# Tuning a minibinder against a DUF3515 domain

The starting design is an 81-residue minibinder set against a DUF3515 domain-containing protein from Nocardioidaceae. All structures and binding outcomes here are computed predictions, with no assay behind them.

Target: MEAPPRRSDDALPAAERRACERLVADLPDAVGDQPREEVTGDELAAAWGDPPVVLRCGVGSPADFTPLSTCQEINGVLWFVPEGQITDQSADVVATSMGSLPRVEVAVPAALRPPQGILTDLSDALGAQGRTPDPDAPCG

Starting binder: GINIILKLDPEETGLPIREIRLTERPDGKEYVVEVTAYDLKGNTHRVKEYVPKGPTAEREIFEALESLLRRVINMFRPPPR

Modelled complex:
Amino acid sequence: MEAPPRRSDDALPAAERRACERLVADLPDAVGDQPREEVTGDELAAAWGDPPVVLRCGVGSPADFTPLSTCQEINGVLWFVPEGQITDQSADVVATSMGSLPRVEVAVPAALRPPQGILTDLSDALGAQGRTPDPDAPCG
Amino acid sequence: GINIILKLDPEETGLPIREIRLTERPDGKEYVVEVTAYDLKGNTHRVKEYVPKGPTAEREIFEALESLLRRVINMFRPPPR
């Protein structure tokens, strides 16, 4: 599949880009029983299933995120999900890892709800990587 | 400080929640309301909110608890058909 365009400027520091390349290379071949699919147009993205769960590494802070935002901690990884997506079961879930770099965004199609198993698998994958604390985007 | 823990059994309640905690931040100025779910494999899902101490804190703790429970339950609940 072709990767969706990034929502913000792609000026990613070289060290962060390298961390994303390592992370993406080590992502699992399946997430929540969805098989990994090839992605073109963004080497820092990964996808699983159809409709796809799409991960993008090296993204900016979410527009809805504030210092007062509540995050969901799953296996030690802090995820921010906009409140409306949590309460609206017909909405896609867009979860962004917070509190450490590189920042990872995961979009879960509404058709693949509930997102718990998918985010658990991805939390395990992120936790296996060395991550740098992000002092500018704490949760909670 | 305060450390209140309620443990729940999902088989008895039908909800994924296993633990609700009310504690304090180290500076003593805020309560911490925390809800935890564990799946069958032992994976953990936690959410928490801070509530400043003060005259409305009891109401705010219950409001936080409701919000946190909804967040966790909706992350486990399948979409309607």
């Amino acid at each position: 599949m072709e990767a969706p365009p990034r929502r913000s400027d792609d000026a990613l520091p070289a060290a962060e880009r390298r961390a994303c390349e390592r992370l993406v290379a080590d992502l699992p071949d399946a997430v929540g029983d969805q098989p990994r699919e090839e992605v073109t147009g963004d080497e820092l993205a990964a996808a699983w299933g159809d409709p796809p769960v799409v991960l993008r590494c090296g993204v900016g802070s979410p527009a809805d995120f504030t210092p007062l935002s509540t995050c969901q901690e799953i296996n030690g990884v802090l995820w921010f999900v906009p409140e409306g997506q949590i309460t609206d079961q017909s909405a896609d879930v867009v979860a962004t890892s917070m509190g450490s770099l590189p920042r990872v965004e995961v979009a879960v199609p509404a058709a693949l709800r509930p997102p718990q198993g998918i985010l658990t698998d991805l939390s395990d994958a992120l936790g296996a990587q060395g991550r740098t604390p992000d002092p500018d985007a704490p949760c909670g | 400080g305060i450390n209140i823990i309620l443990k729940l059994d999902p088989e008895e309640t039908g909800l994924p929640i296993r633990e609700i905690r009310l504690t304090e931040r180290p500076d003593g100025k805020e309560y911490v309301v925390e809800v935890t779910a564990y799946d069958l494999k032992g994976n953990t899902h936690r959410v928490k909110e801070y509530v400043p101490k003060g005259p409305t804190a009891e109401r705010e703790i219950f409001e936080a608890l409701e919000s946190l429970l909804r967040r966790v339950i909706n992350m486990f609940r399948p979409p309607p058909r």

The binder's fourth strand runs along a target strand, its T44 and R46 pairing backbone to backbone with target N75 and E73. Alongside, the binder's helix lays R71 and N74 against target I86, while M75 and F76 meet target Q116. The tail reaches target Q89 and R113.

Each round makes one swap in the parent sequence, the best binder so far, and only improvements carry forward.

## Round 1: R70E

R70E makes no appreciable difference to predicted binding. On the helix, arginine only brushes target I86 and T87; glutamate settles against T87 without evident benefit.

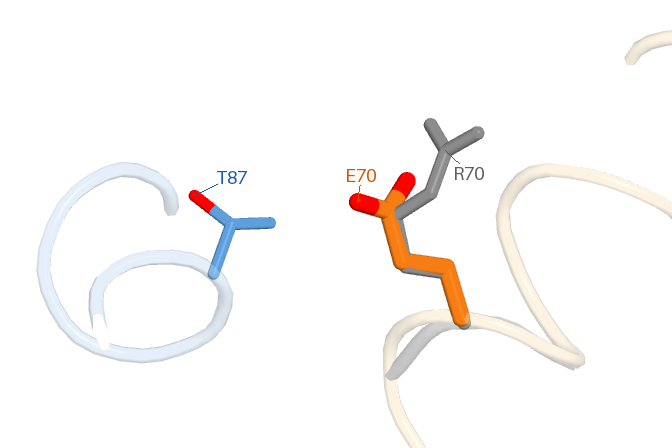
R70E beside target T87, with the old side chain gray, the new one orange and target residues blue. The close-ups each come from a single predicted structure, whose polar contacts are dashed; some don't hold up in repeat predictions, and the text doesn't count them.

## Round 2: R77K

For the R77K variant, the modelled interface binds better, and it becomes the parent sequence. Both side chains sit in the tail loop, grazing target Q89 and P114, so the contacts leave the gain unexplained.

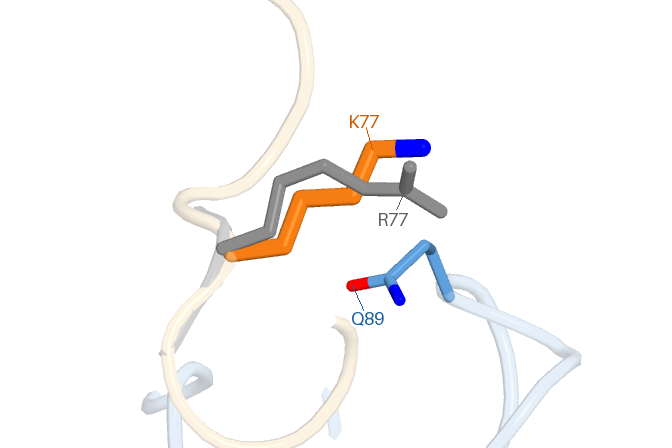
R77K with target Q89.

## Round 3: R71M

R71M is expected to leave affinity intact. This helix position gives up a salt bridge to target E83 and hydrogen bonds to Q72 and the T70 backbone. Methionine lies against target T70, E83 and I86, and added packing by binder N74 and K77 may compensate.

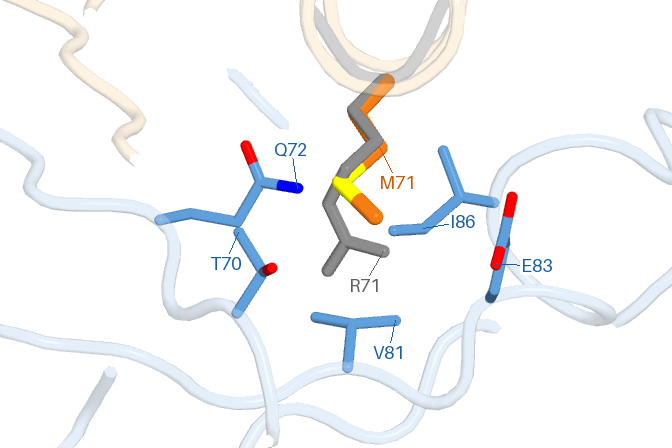
R71M among target T70, Q72, E83 and I86.

## Round 4: N43Q

N43Q is a large setback for predicted binding. On the fourth strand, glutamine still rests against target N75 and T120 but loses the hydrogen bond to N75. Elsewhere, binder R71 loses its bond to target Q72, while new polar contacts form with target T120 and D121. The longer amide may nudge the interface into a poorer arrangement.

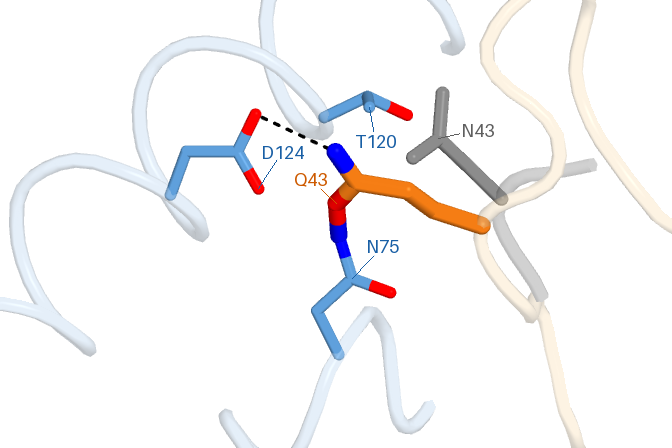
N43Q with target N75, T120 and D124.

## Round 5: H45L

H45L makes the design bind worse in the prediction. Histidine, also on the fourth strand, touches target I74 and hydrogen-bonds to Q116. Leucine contacts target Q72 and I74 but cannot supply that bond, suggesting that this polar neighbourhood needs more than hydrophobic bulk.

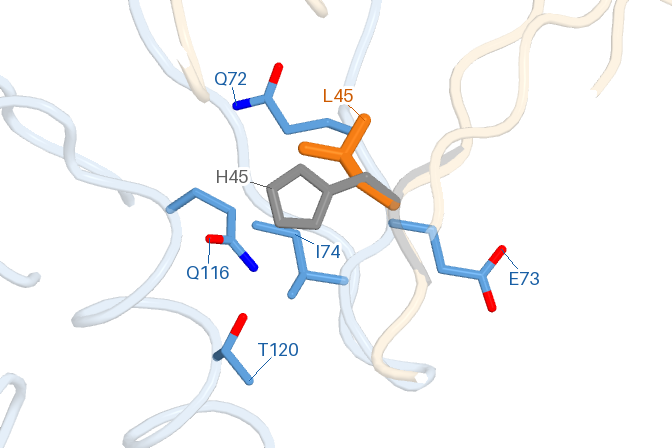
H45L among target Q72, I74, Q116 and T120.

## Round 6: R71Q

With R71Q, the interface is computed to bind better, and the swap is kept. Glutamine retains the hydrogen bond to target Q72 and contact with I86, dropping the T70 contacts and trading the E83 salt bridge for packing. Binder S67 now bonds to target E83, and binder V47 and N74 gain packing. Since methionine brings no gain, a neutral side chain that hydrogen-bonds may suit this spot.

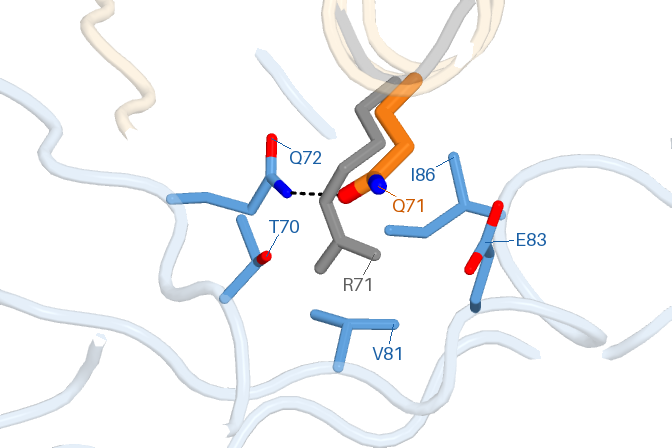
R71Q among target T70, Q72, E83 and I86.

## Round 7: D27H

D27H is expected to raise affinity, so it joins the parent sequence. Neither side chain, out on the second strand, makes lasting contact with the target. Binder S67 and Q71 actually let go of target E83, and binder R70 of target T87, so the contacts do not account for this result.

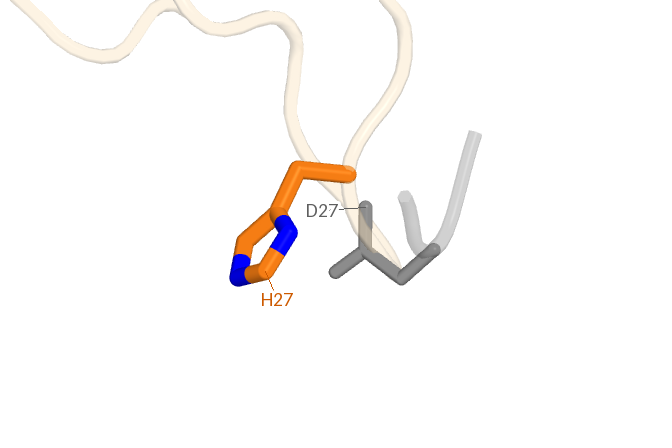
D27H, with the old binder laid onto the new pose and no target residue near enough to draw.

## Round 8: V47A

V47A is a neutral change for predicted binding. Trimming this fourth-strand side chain largely removes its packing against target T70 and Q72. A new hydrogen bond from binder E49 to target T70 may offset the loss.

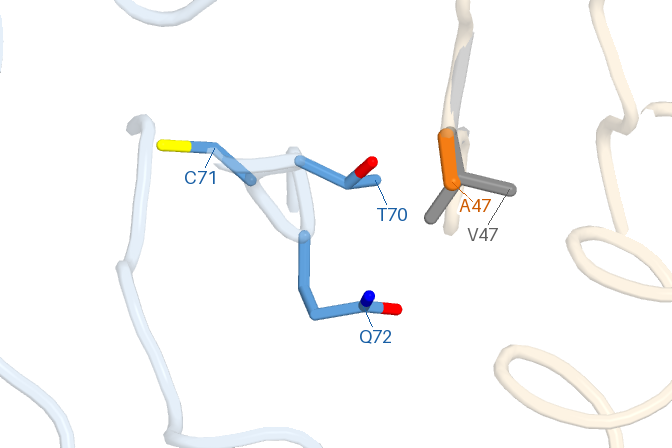
V47A beside target T70, C71 and Q72.

## Round 9: N43L

N43L leaves modelled binding much as it is. Leucine only skims target N75 and T120, and both this position and binder T44 lose a hydrogen bond to N75. The missing asparagine bond alone therefore seems unlikely to explain glutamine's large penalty.

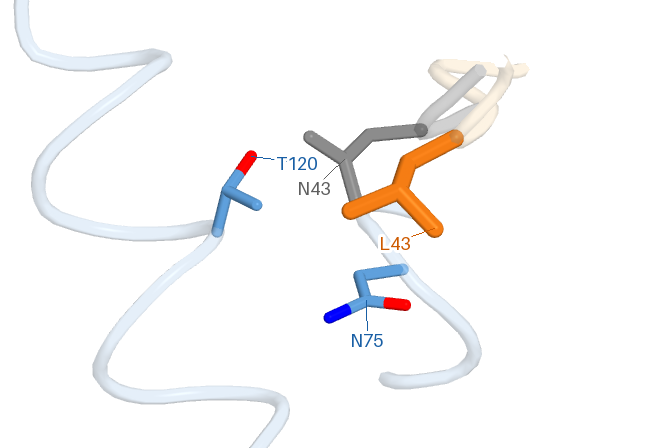
N43L with target N75 and T120.

## Round 10: F76Q

The F76Q interface is predicted to bind about equally well. At the helix end, glutamine leans on target Q116 as phenylalanine does, so the aromatic ring appears dispensable.

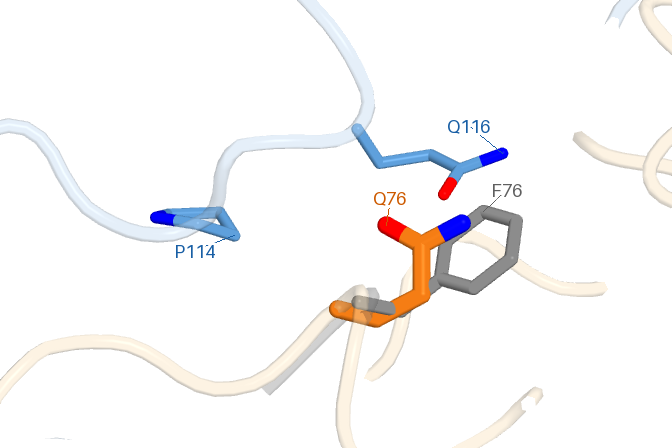
F76Q beside target P114 and Q116.

## Round 11: M75Q

M75Q is expected to preserve affinity. Glutamine keeps this helix position against target Q72 and I86, loses P115, and replaces the backbone pairing with Q116 with another hydrogen bond to that residue. Binder H45 switches its bond from target Q72 to Q116, and binder Q71 releases Q72. The polar network seems able to rearrange at little cost.

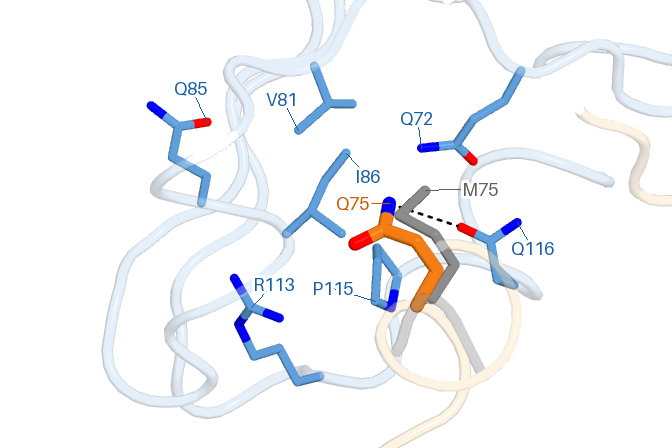
M75Q among target Q72, I86, P115 and Q116.

## Round 12: P79I

Introduced into the tail, P79I is neutral for computed binding. Isoleucine keeps proline's contact with target R113 and adds A111, while binder H45 loses packing against target Q116. The extra hydrophobic surface yields no net gain.

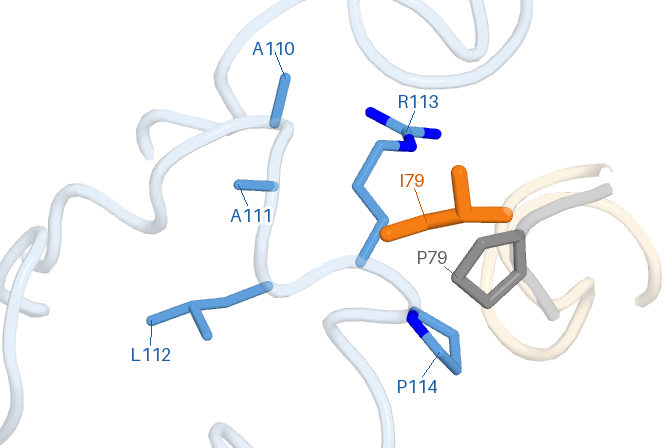
P79I along target residues A110 to P114.

## Round 13: L68F

L68F makes the design bind no differently in the prediction. Both leucine and phenylalanine have only glancing contact with target T70, so a larger side chain at this helix position finds no new purchase.

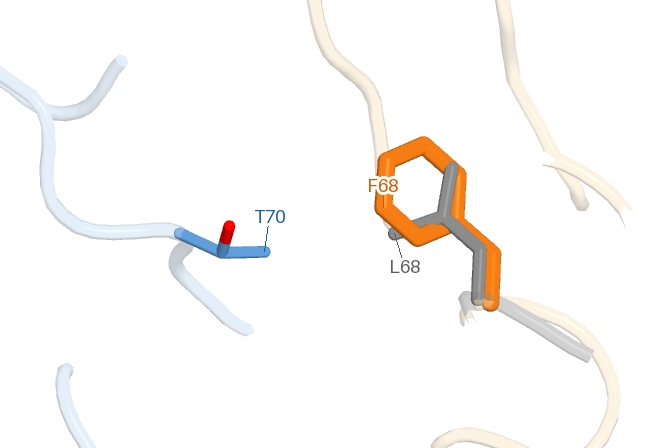
L68F near target T70.

## Round 14: K77E

For K77E, the modelled interface binds about the same. Lysine now rests on target Q89, whereas glutamate merely grazes Q89 and P114. Tolerance of a charge reversal argues against positive charge mattering here.

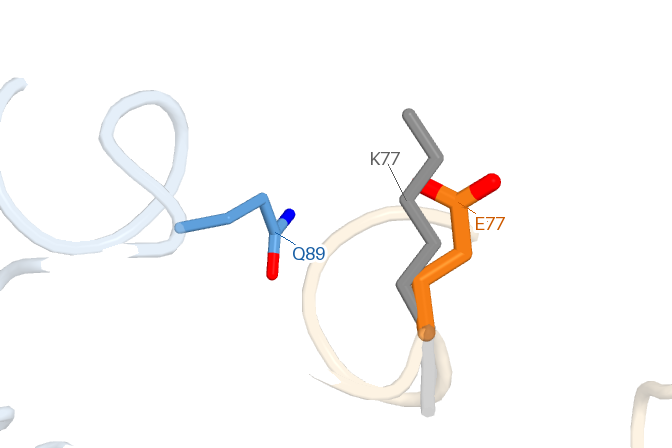
K77E with target Q89.

## Round 15: K48G

K48G is expected to leave affinity essentially unchanged. This fourth-strand position scarcely reaches target T70 with either residue. Glycine often destabilizes strands, but it removes little from this interface.

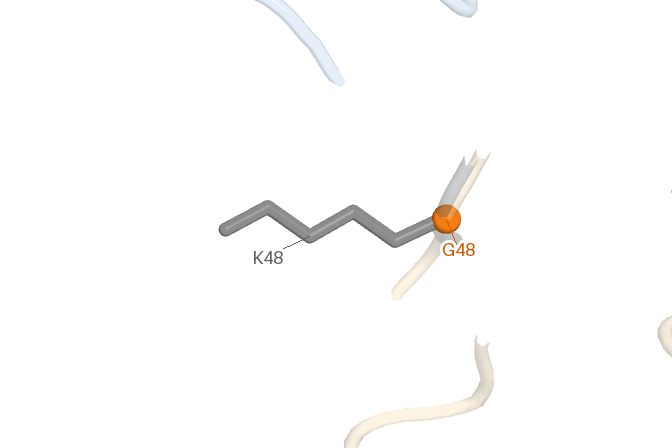
K48G, with no target residue close enough to show.

## Round 16: Q71S

Q71S is a neutral swap for predicted binding. Serine keeps the hydrogen bond to target Q72, although both it and binder M75 lose their hold on target I86. This fits the idea that uncharged hydrogen bonding matters more here than length.

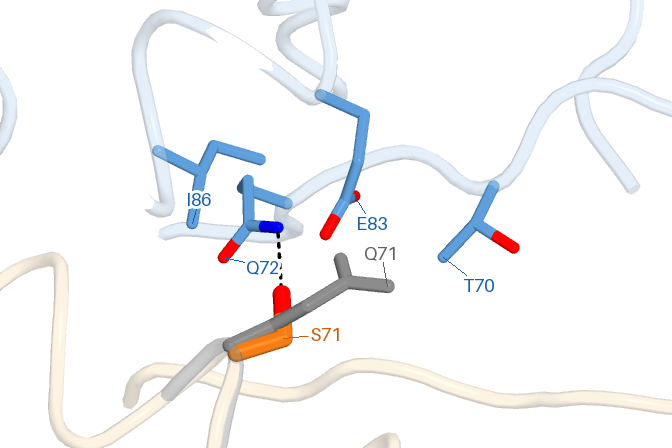
Q71S among target T70, Q72, E83 and I86.

## Round 17: R46K

R46K makes no real difference to computed binding. Lysine preserves the backbone pairing and packing with target E73 but loses arginine's salt bridge. The bridge apparently adds little, as is common for exposed charge pairs.

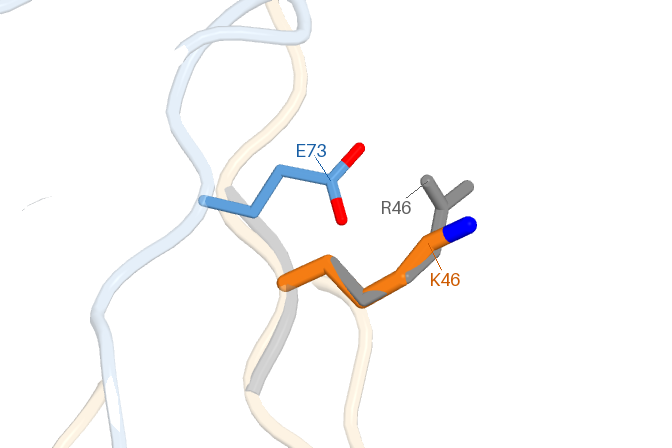
R46K beside target E73.

## Round 18: K77N

The K77N variant is predicted to bind like the parent sequence. Asparagine only brushes target Q89 and P114, while binder N74 picks up packing against Q89, perhaps covering for the lysine.

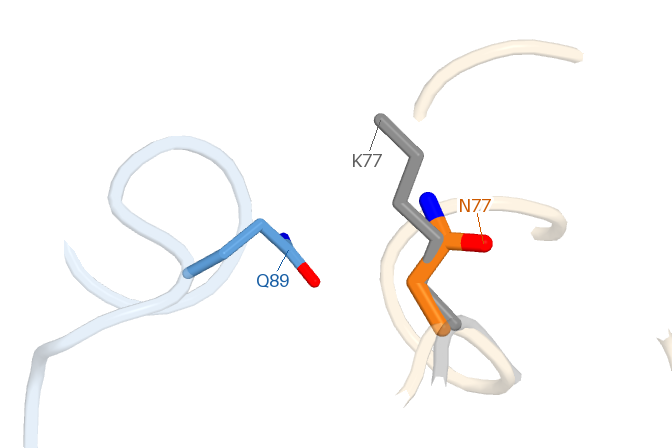
K77N with target Q89.

## The best design and what the target favors

The best design carries R77K, R71Q and D27H. It is predicted to bind far better than the start, and its interface is modelled with confidence.

Final binder: GINIILKLDPEETGLPIREIRLTERPHGKEYVVEVTAYDLKGNTHRVKEYVPKGPTAEREIFEALESLLRQVINMFKPPPR

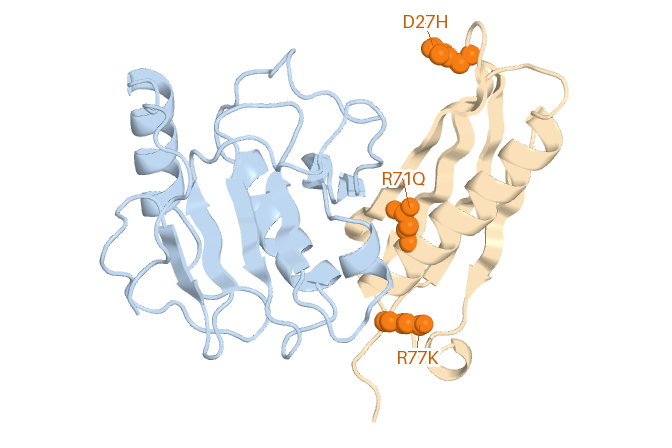
The final complex, with the target pale blue, the binder pale orange and the side chains changed from the start as orange spheres.

The predictions favor a binder that pairs its strand backbone at positions 44 and 46 with target N75 and E73, while helix positions 71, 74, 75 and 76 cover target Q72, I86, P115 and Q116. At binder position 71 they prefer a neutral hydrogen-bonding side chain: glutamine improves on arginine, and serine does about as well as glutamine. At 45 they prefer histidine, which both packs and hydrogen-bonds. Position 43 accepts asparagine or leucine, 46 arginine or lysine, and glutamine can replace the hydrophobic residue at either 75 or 76.

Histidine at binder position 27 and lysine over arginine at 77 are also favored, for reasons the contacts do not reveal, and glutamate or asparagine can stand in for that lysine. Extra bulk at 68 or 79 brings no predicted benefit. The choices the predictions warn against are leucine at 45 and, above all, glutamine at 43.